Sequence changes in a minibinder designed against a Bacillota acyltransferase

The target was an acyltransferase from Bacillota, with the sequence: MLNGGGVIQVGKDLGLSQGCVICANNAKLILGDKFRCNYSTTIDCSDADIKIGNNVVLGWNVTIKNNDGHYVVENGKDSIISKKIIIKDHVWVCAYATLLKGVCIQKNSVVAYGALLTNTIDKENVLYGGVPAKKIKENINWRE

The starting minibinder had the sequence: MKIILNFENDSEKEIKGIPDGTPVILDPVSEKKNKQPSKKGSSKVEVIFNKESGDVIIKFLDEKDKVLKTIEQ

A model of the two together, with the target as the first chain:
Amino acid sequence: MLNGGGVIQVGKDLGLSQGCVICANNAKLILGDKFRCNYSTTIDCSDADIKIGNNVVLGWNVTIKNNDGHYVVENGKDSIISKKIIIKDHVWVCAYATLLKGVCIQKNSVVAYGALLTNTIDKENVLYGGVPAKKIKENINWRE
Amino acid sequence: MKIILNFENDSEKEIKGIPDGTPVILDPVSEKKNKQPSKKGSSKVEVIFNKESGDVIIKFLDEKDKVLKTIEQ
Repeated sequence: MLNGGGVIQVGKDLGLSQGCVICANNAKLILGDKFRCNYSTTIDCSDADIKIGNNVVLGWNVTIKNNDGHYVVENGKDSIISKKIIIKDHVWVCAYATLLKGVCIQKNSVVAYGALLTNTIDKENVLYGGVPAKKIKENINWRE
Repeated sequence: MKIILNFENDSEKEIKGIPDGTPVILDPVSEKKNKQPSKKGSSKVEVIFNKESGDVIIKFLDEKDKVLKTIEQ
């Protein structure tokens, strides 16, 4: 018997475009204050938490998904299929970016257009880009 | 699943009774209540809310975006 307990918690002063779709399954999805989400962006939170801080901006057609759905088997070992995702304050995720399980994006960082993030470094003010994404620049910031 | 909304006036509203994993659309613009009875189960939920007043409208939608049920909170 599964304990259903999905929670979506949303902060103040949201700016959402129509069509942003989110879900939480057996996990907590937290959206901080001043969260902005553009058209057709999805957040799929299952079996591990997703926490998005304050002043985070998601472009359009962004995918945030912390669960693989199935196992990858390597040398007889099953993969871990769910890991938390953390997006700290004042992060800009450009359009068509994809954030996968275990990603932790530190403050003021930018995820470039179309990037596929499978991991991150423990440093603020980083520009990530590419498929798979890597650090492109350090000591950057962004503003509207 | 439950959804917790926080408003500019520091109030908080909870929406309960939504099955886990149900796709949710957050729409922070106000929309008047529309009621359309339906025997079909819902495929997703749209939460329309006014950031200033705290008024909430919950629409249960089928896979073709037809409104099955509307609740005002």

All structures and outcomes described here were computed rather than measured.

The first variant changed binder Met1 to Gly, Ile4 to Tyr and Leu26 to Tyr, and was predicted to disfavor complex formation relative to the starting design. That design remained the reference, meaning the best so far, from which each variant was made and against which it was judged. Met1 had rested against target Gly6, Ile8 and Ala24, Ile4 against target Gln9, and Leu26 against target Leu16 and Ile22. The variant could not be placed reliably, and no single change could be blamed.

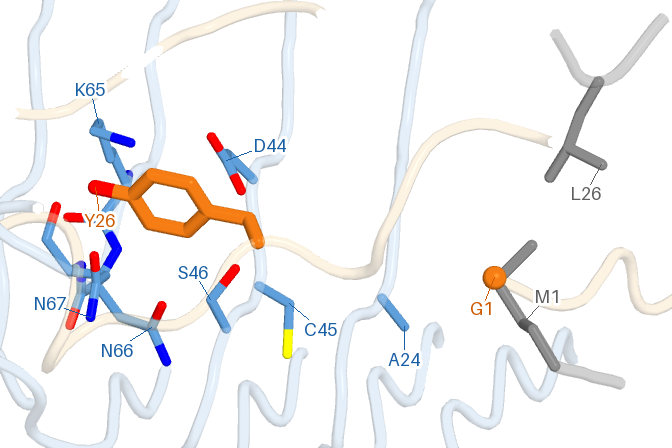
Binder Leu26 to Tyr and Met1 to Gly, overlaid on the reference pose, with old side chains in gray, new ones in orange and target residues, including Ala24, Asp44 and Lys65, in blue. Throughout, dashed lines are the polar contacts of just the one model drawn; the text follows the consensus of the predictions, so the two can differ.

Changing binder Glu8 to Tyr lowered predicted binding. This loop glutamate had lain against target Asp13 despite their like charges. Tyrosine removed that pairing but left the binding mode uncertain, so a bulky ring may have suited the site poorly.

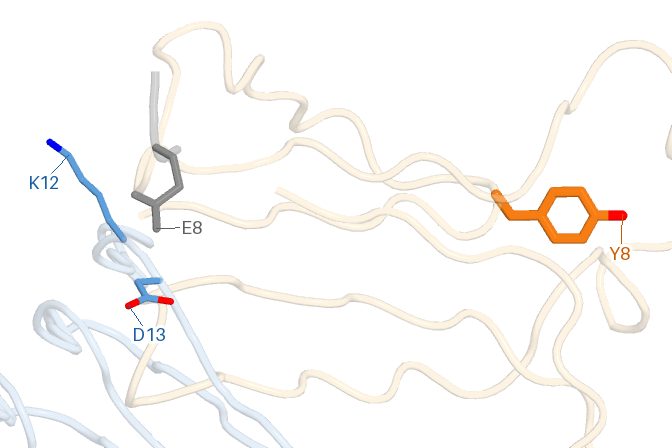
Binder Glu8 to Tyr, overlaid on the reference pose beside target Lys12 and Asp13.

With binder Asp20 changed to Thr, predicted binding moved downward. From its loop, Asp20 had hydrogen bonded to the backbone of target Gly5, Gly6 and Asn26. No dependable pose emerged for the variant, plausibly because threonine could not replace a carboxylate as an acceptor for backbone amides.

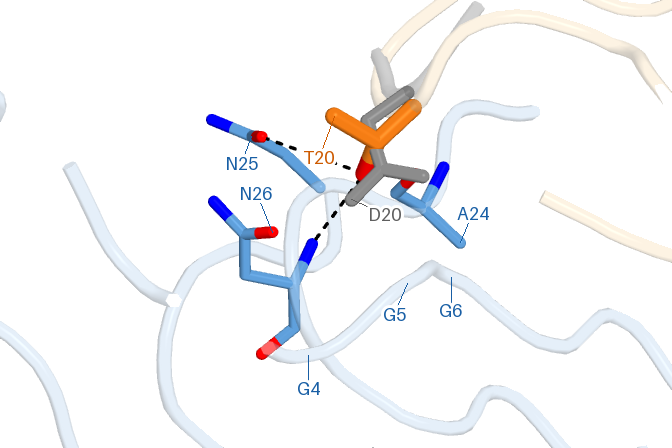
Binder Asp20 to Thr near target Gly5, Gly6, Asn25 and Asn26.

The computed outcome of changing binder Leu5 to Lys, Leu26 to Lys and Pro28 to Arg was a loss of target engagement. These strand residues had together covered target Val10, Leu16 and Ile22. Burying charges against that nonpolar surface was probably costly, although the variant's position was too uncertain to show this.

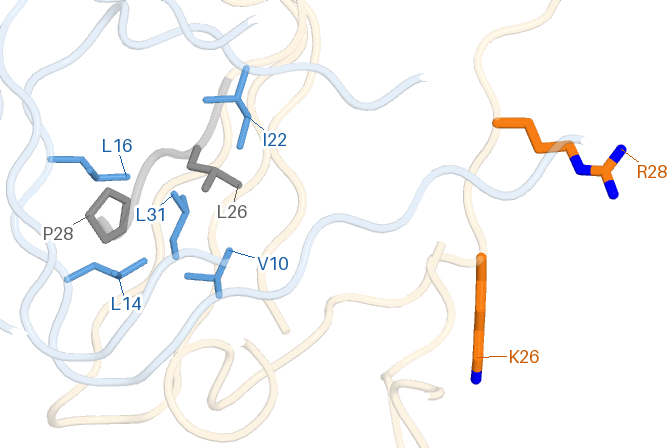
Binder Leu26 to Lys and Pro28 to Arg, overlaid on the reference pose near target Val10, Leu14, Leu16 and Ile22.

Changing binder Pro23 to Ile was predicted to favor complex formation, and this variant became the reference. Both residues only grazed target Val21, Ile22 and Cys23 from a binder loop, so local contacts did not explain the gain. Elsewhere, binder Pro37 came to rest on target Gly19.

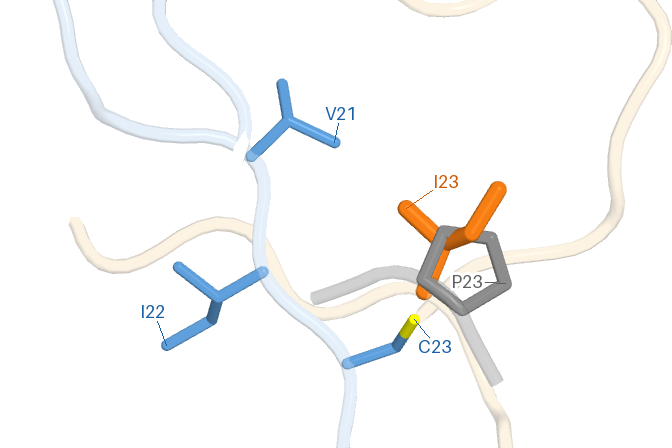
Binder Pro23 to Ile beside target Val21, Ile22 and Cys23.

Introducing Lys2 to Glu in the binder's first strand lowered predicted binding. Backbone hydrogen bonds to target Gly6 and Ile8 persisted, but packing against target Val7 disappeared, as did the contact of binder Pro37 with target Gly19. The longer aliphatic stem of lysine may have covered the valine better.

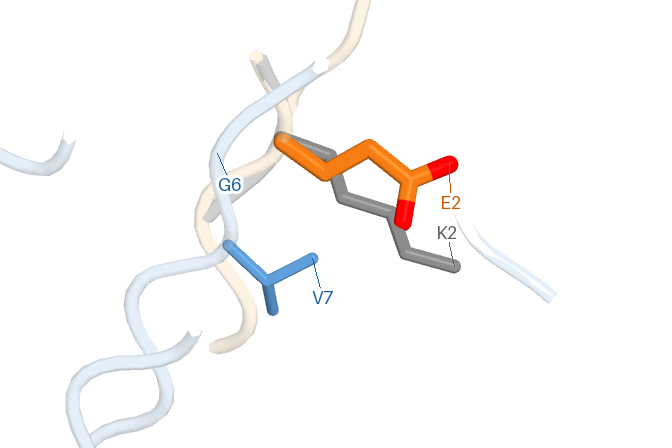
Binder Lys2 to Glu beside target Gly6 and Val7.

For binder Asp10 to Gly, Gly21 to Asp and Val29 to Ile together, the direction of predicted binding was steeply downward. Asp10 had formed a salt bridge with target Lys12, Gly21 had shared a backbone hydrogen bond with target Ala24, and Val29 had made no consistent contact. Disturbing either polar interaction could have mattered, but the variant gave no trustworthy pose to examine.

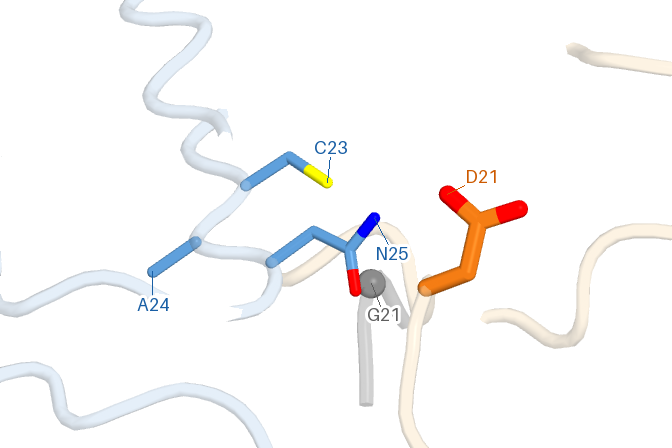
Binder Gly21 to Asp near target Cys23, Ala24 and Asn25.

Changing binder Lys51 to Asn made essentially no difference to modelled engagement, and was not kept. The loop residue gave up its salt bridge with target Asp13 and its packing on target Leu14, but still touched the former and hydrogen bonded to the backbone of the latter. The salt bridge thus seemed dispensable, as did the contact of binder Pro37 with target Gly19, which was also lost.

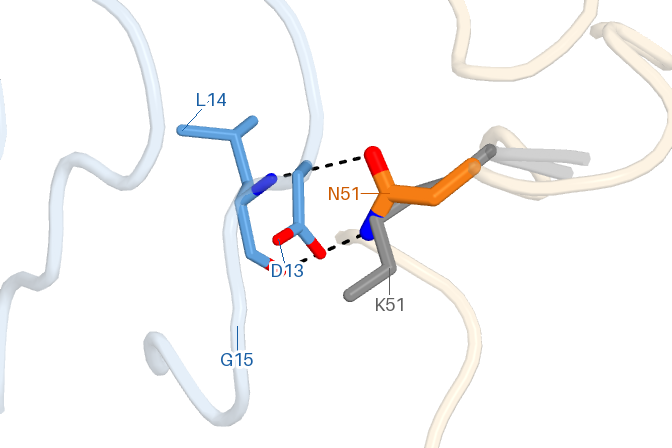
Binder Lys51 to Asn near target Asp13, Leu14 and Gly15.

Combining binder Lys2 to Glu, Ile23 to Trp and Asp27 to Glu was predicted to favor complex formation strongly, and all three changes entered the reference. Where isoleucine had skimmed the surface, Trp23 lay across target Val21, Ile22 and Cys23 and reached Thr42 and Asp44 on another target strand. Glu2 lacked the packing on target Val7, and Glu27 only brushed the target. Binder Leu26 gained a backbone hydrogen bond with target Cys20, and both it and binder Phe49 gained packing on target Leu16, while binder Val24 and Lys51 lost some contacts. The broad indole, able to span neighboring strands, offered a plausible explanation, but its contribution was not isolated.

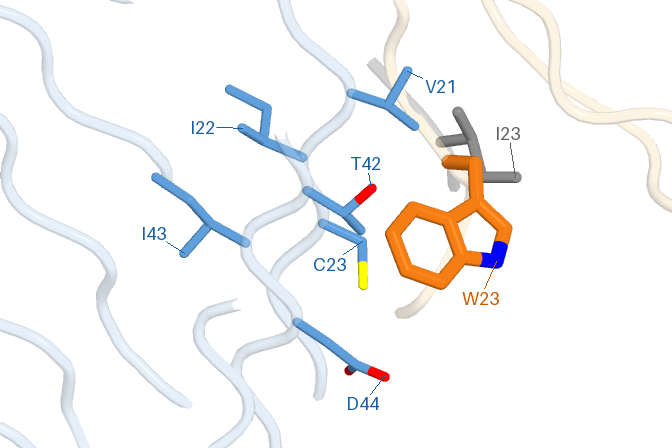
Binder Ile23 to Trp with target Val21, Cys23, Thr42 and Asp44.

Introducing binder Asp10 to Gly, Trp23 to Ile and Ser30 to Asp greatly lowered predicted binding. Ile23 fell short of target Thr42 and Asp44, Gly10 lost the salt bridge to target Lys12, and binder position 30 made no lasting contact in either form. The loss of aromatic packing, of the charge pair or of both could have been responsible.

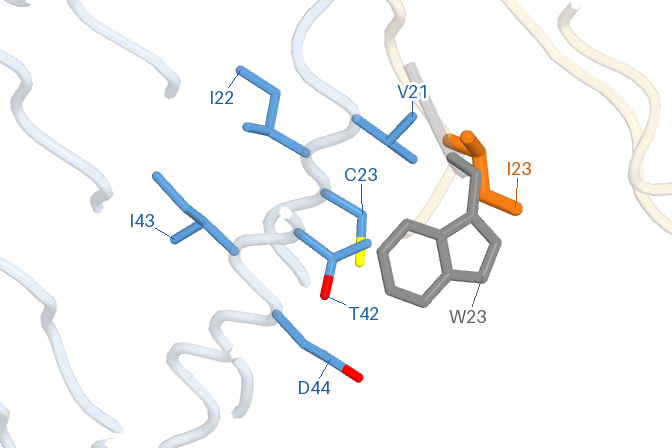
Binder Trp23 to Ile with target Val21, Cys23, Thr42 and Asp44.

With binder Pro28 changed to Val in the third strand, expected binding moved downward. Valine kept the contact with target Leu16 and added target Leu14, and a few contacts formed elsewhere. However, binder Glu8, Trp23 and Phe49 lost their packing on target Asp13, Thr42 and Leu16, respectively. The rigid proline may have helped to seat the wider interface.

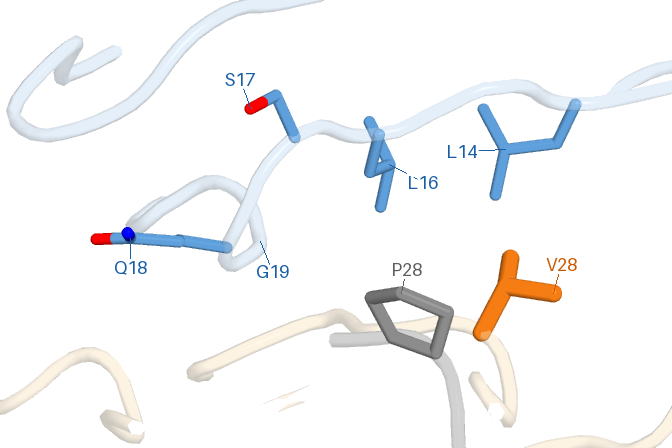
Binder Pro28 to Val near target Leu14, Leu16 and Gln18.

The predicted outcome of binder Trp23 to Arg, Pro37 to Val and Lys51 to His was a large loss of engagement. Arg23 retained only target Val21 from the tryptophan's footprint, and Val37 lost the loop contacts with target Gln18 and Gly19. His51 exchanged a salt bridge for hydrogen bonds to the backbone of target Asp13 and Leu14, which apparently could not offset the missing packing.

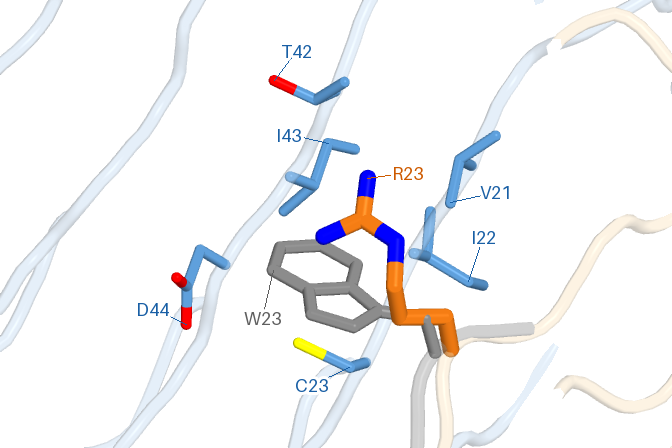
Binder Trp23 to Arg with target Val21, Cys23, Thr42 and Asp44.

Changing binder Glu2 to Lys, Trp23 to Pro and Pro37 to Ile was predicted to disfavor complex formation strongly. Lys2 recovered its contact with target Val7, but Pro23 and Ile37 made only glancing contacts. Binder Leu26 lost its backbone bond to target Cys20, and both it and binder Phe49 parted from target Leu16. The result again suggested a role for the indole, although the other changes could have contributed.

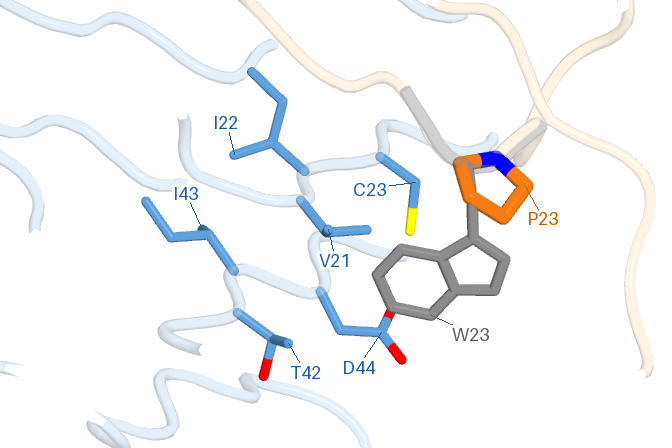
Binder Trp23 to Pro with target Val21, Cys23, Thr42 and Asp44.

Introducing binder Glu8 to Ile left predicted binding about the same, and the reference was retained. Isoleucine still lay against target Asp13, shedding both the like-charge pairing and a hydrogen bond to that residue's backbone. These effects may have cancelled.

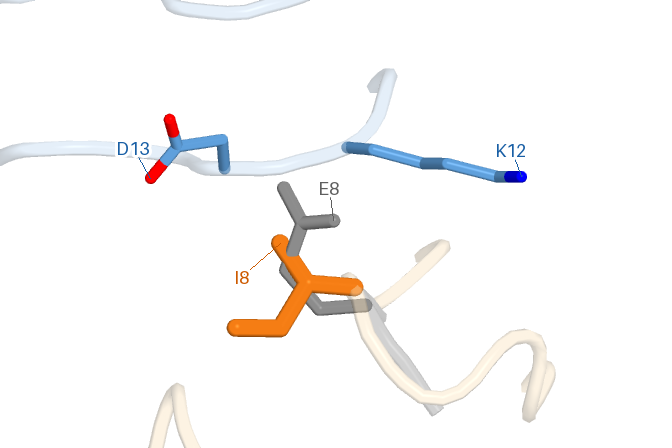
Binder Glu8 to Ile beside target Lys12 and Asp13.

For binder Glu2 to Ile, predicted binding moved in neither direction appreciably, and Glu2 was kept. Both residues made the same backbone hydrogen bonds with target Gly6 and Ile8, and neither packed on target Val7 as lysine had. Their equivalence probably reflected this reliance on the main chain.

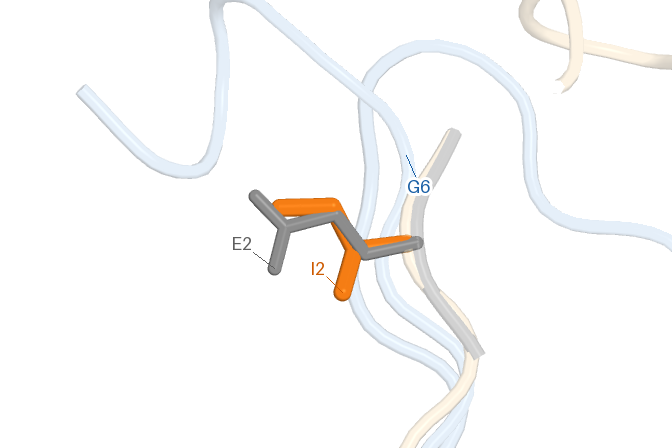
Binder Glu2 to Ile beside target Gly6.

The computed outcome of binder Asp20 to Ile was a loss of engagement. Isoleucine touched target Gly4 and Gly5 but could not reproduce the hydrogen bonds to target Gly5, Gly6 and Asn26, and binder Gly21 lost its bond to target Ala24. Together with the threonine result, this suggested that the target's loop backbone was best met by a small carboxylate.

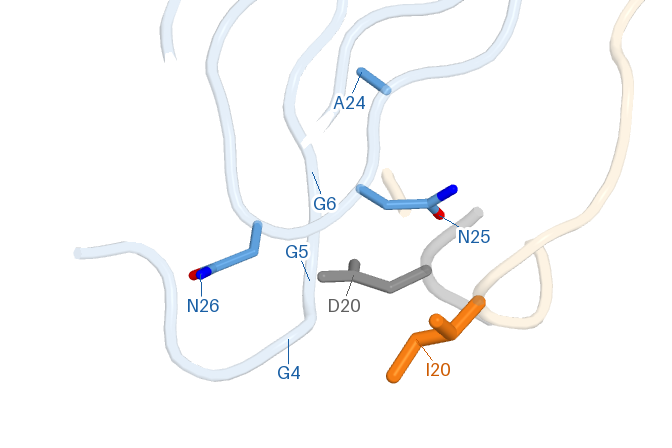
Binder Asp20 to Ile near target Gly4, Gly5, Gly6 and Asn26.

Changing binder Gly21 to Asp on its own was predicted to disfavor complex formation. The new side chain met target Asn25, but the backbone bond to target Ala24 was lost, as were the bonds from binder Asp20 to target Gly6 and Asn26. Glycine probably allowed a loop shape that aligned both binder residues with their partners.

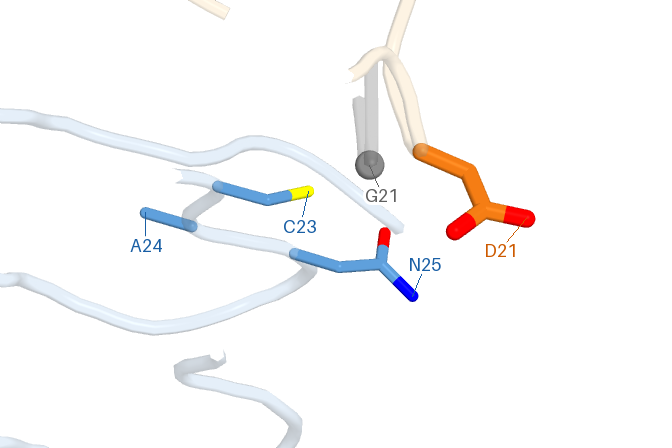
Binder Gly21 to Asp beside target Cys23, Ala24 and Asn25.

Introducing binder Met1 to His, Ile3 to Arg and Leu5 to Ala sharply lowered predicted binding. These alternating side chains had covered target Gly6, Ile8, Val10 and Ala24, and without them the binder had no well-defined placement. More polar or smaller residues presumably matched this hydrophobic strip poorly, though their separate effects were unresolved.

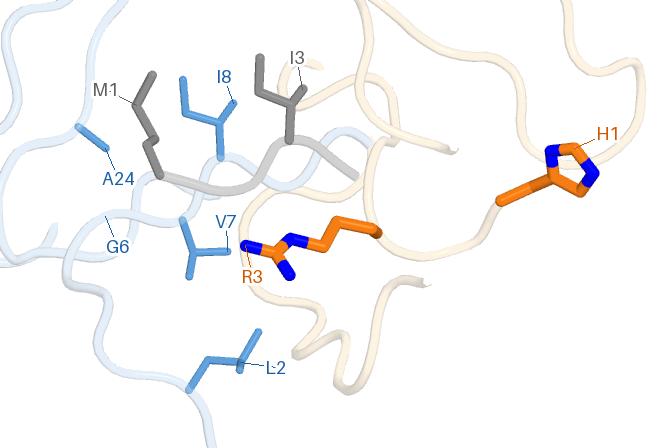
Binder Ile3 to Arg and Met1 to His, overlaid on the reference pose near target Gly6, Ile8 and Ala24.

With binder Asn6 changed to Glu, Glu8 to Lys and Leu26 to Met, predicted binding stayed roughly level, and the changes were not adopted. Glu6 and Met26 preserved the backbone pairing with target Val10 and Cys20, respectively. Glu6 gained contact with target Lys12 but lost a side-chain hydrogen bond and approached the like charge of target Asp33. Lys8 touched target Asp13 without forming a salt bridge, and Met26 kept target Ile22 while losing target Leu14 and Leu16. The intact strand pairing may explain the tolerance.

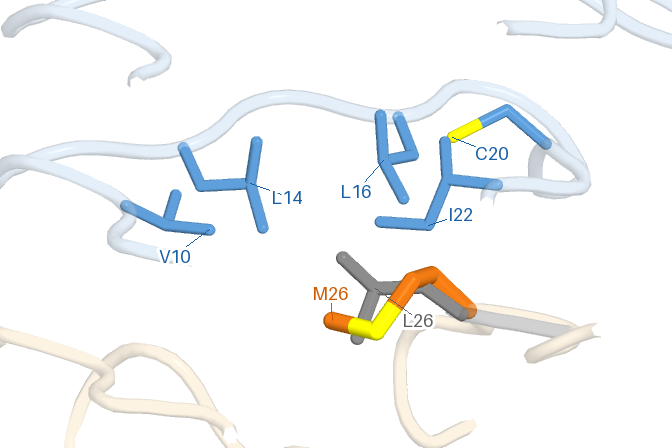
Binder Leu26 to Met among target Leu14, Leu16, Cys20 and Ile22.

The best design overall carried Lys2 to Glu, Pro23 to Trp and Asp27 to Glu. It had a confidently modelled interface and was predicted to bind far better than the starting design. Its sequence was: MEIILNFENDSEKEIKGIPDGTWVILEPVSEKKNKQPSKKGSSKVEVIFNKESGDVIIKFLDEKDKVLKTIEQ

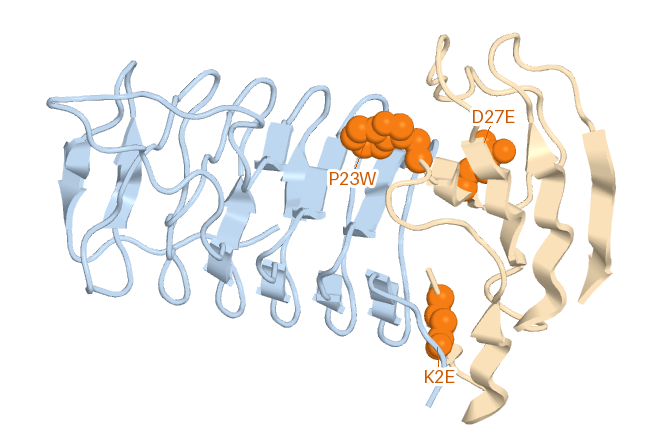
The whole final complex, with the target in pale blue, the binder in pale orange and side chains that differ from the start as orange spheres.

Overall, the predictions favored a binder that paired its backbone with the target's strands, through binder positions 2, 4 and 6 along target Gly6, Ile8 and Val10, and positions 21, 24 and 26 along target Ala24, Ile22 and Cys20. They favored nonpolar side chains at binder positions 1, 3, 5 and 26, with proline at 28, over the target's aliphatic surface. In the binder loop, they favored Asp20 for hydrogen bonds to the target backbone, glycine at 21 and a broad tryptophan at 23, although the tryptophan was only ever assessed alongside other changes.

Binder positions 2, 6, 8 and 51 tolerated some substitutions, but lysine outperformed glutamate at 2 when compared alone. The predictions argued against tyrosine at 8, against replacing Asp20 or Gly21, and against combinations that removed Trp23 or placed charges on the hydrophobic surface formed by target Ile8, Val10, Leu16 and Ile22.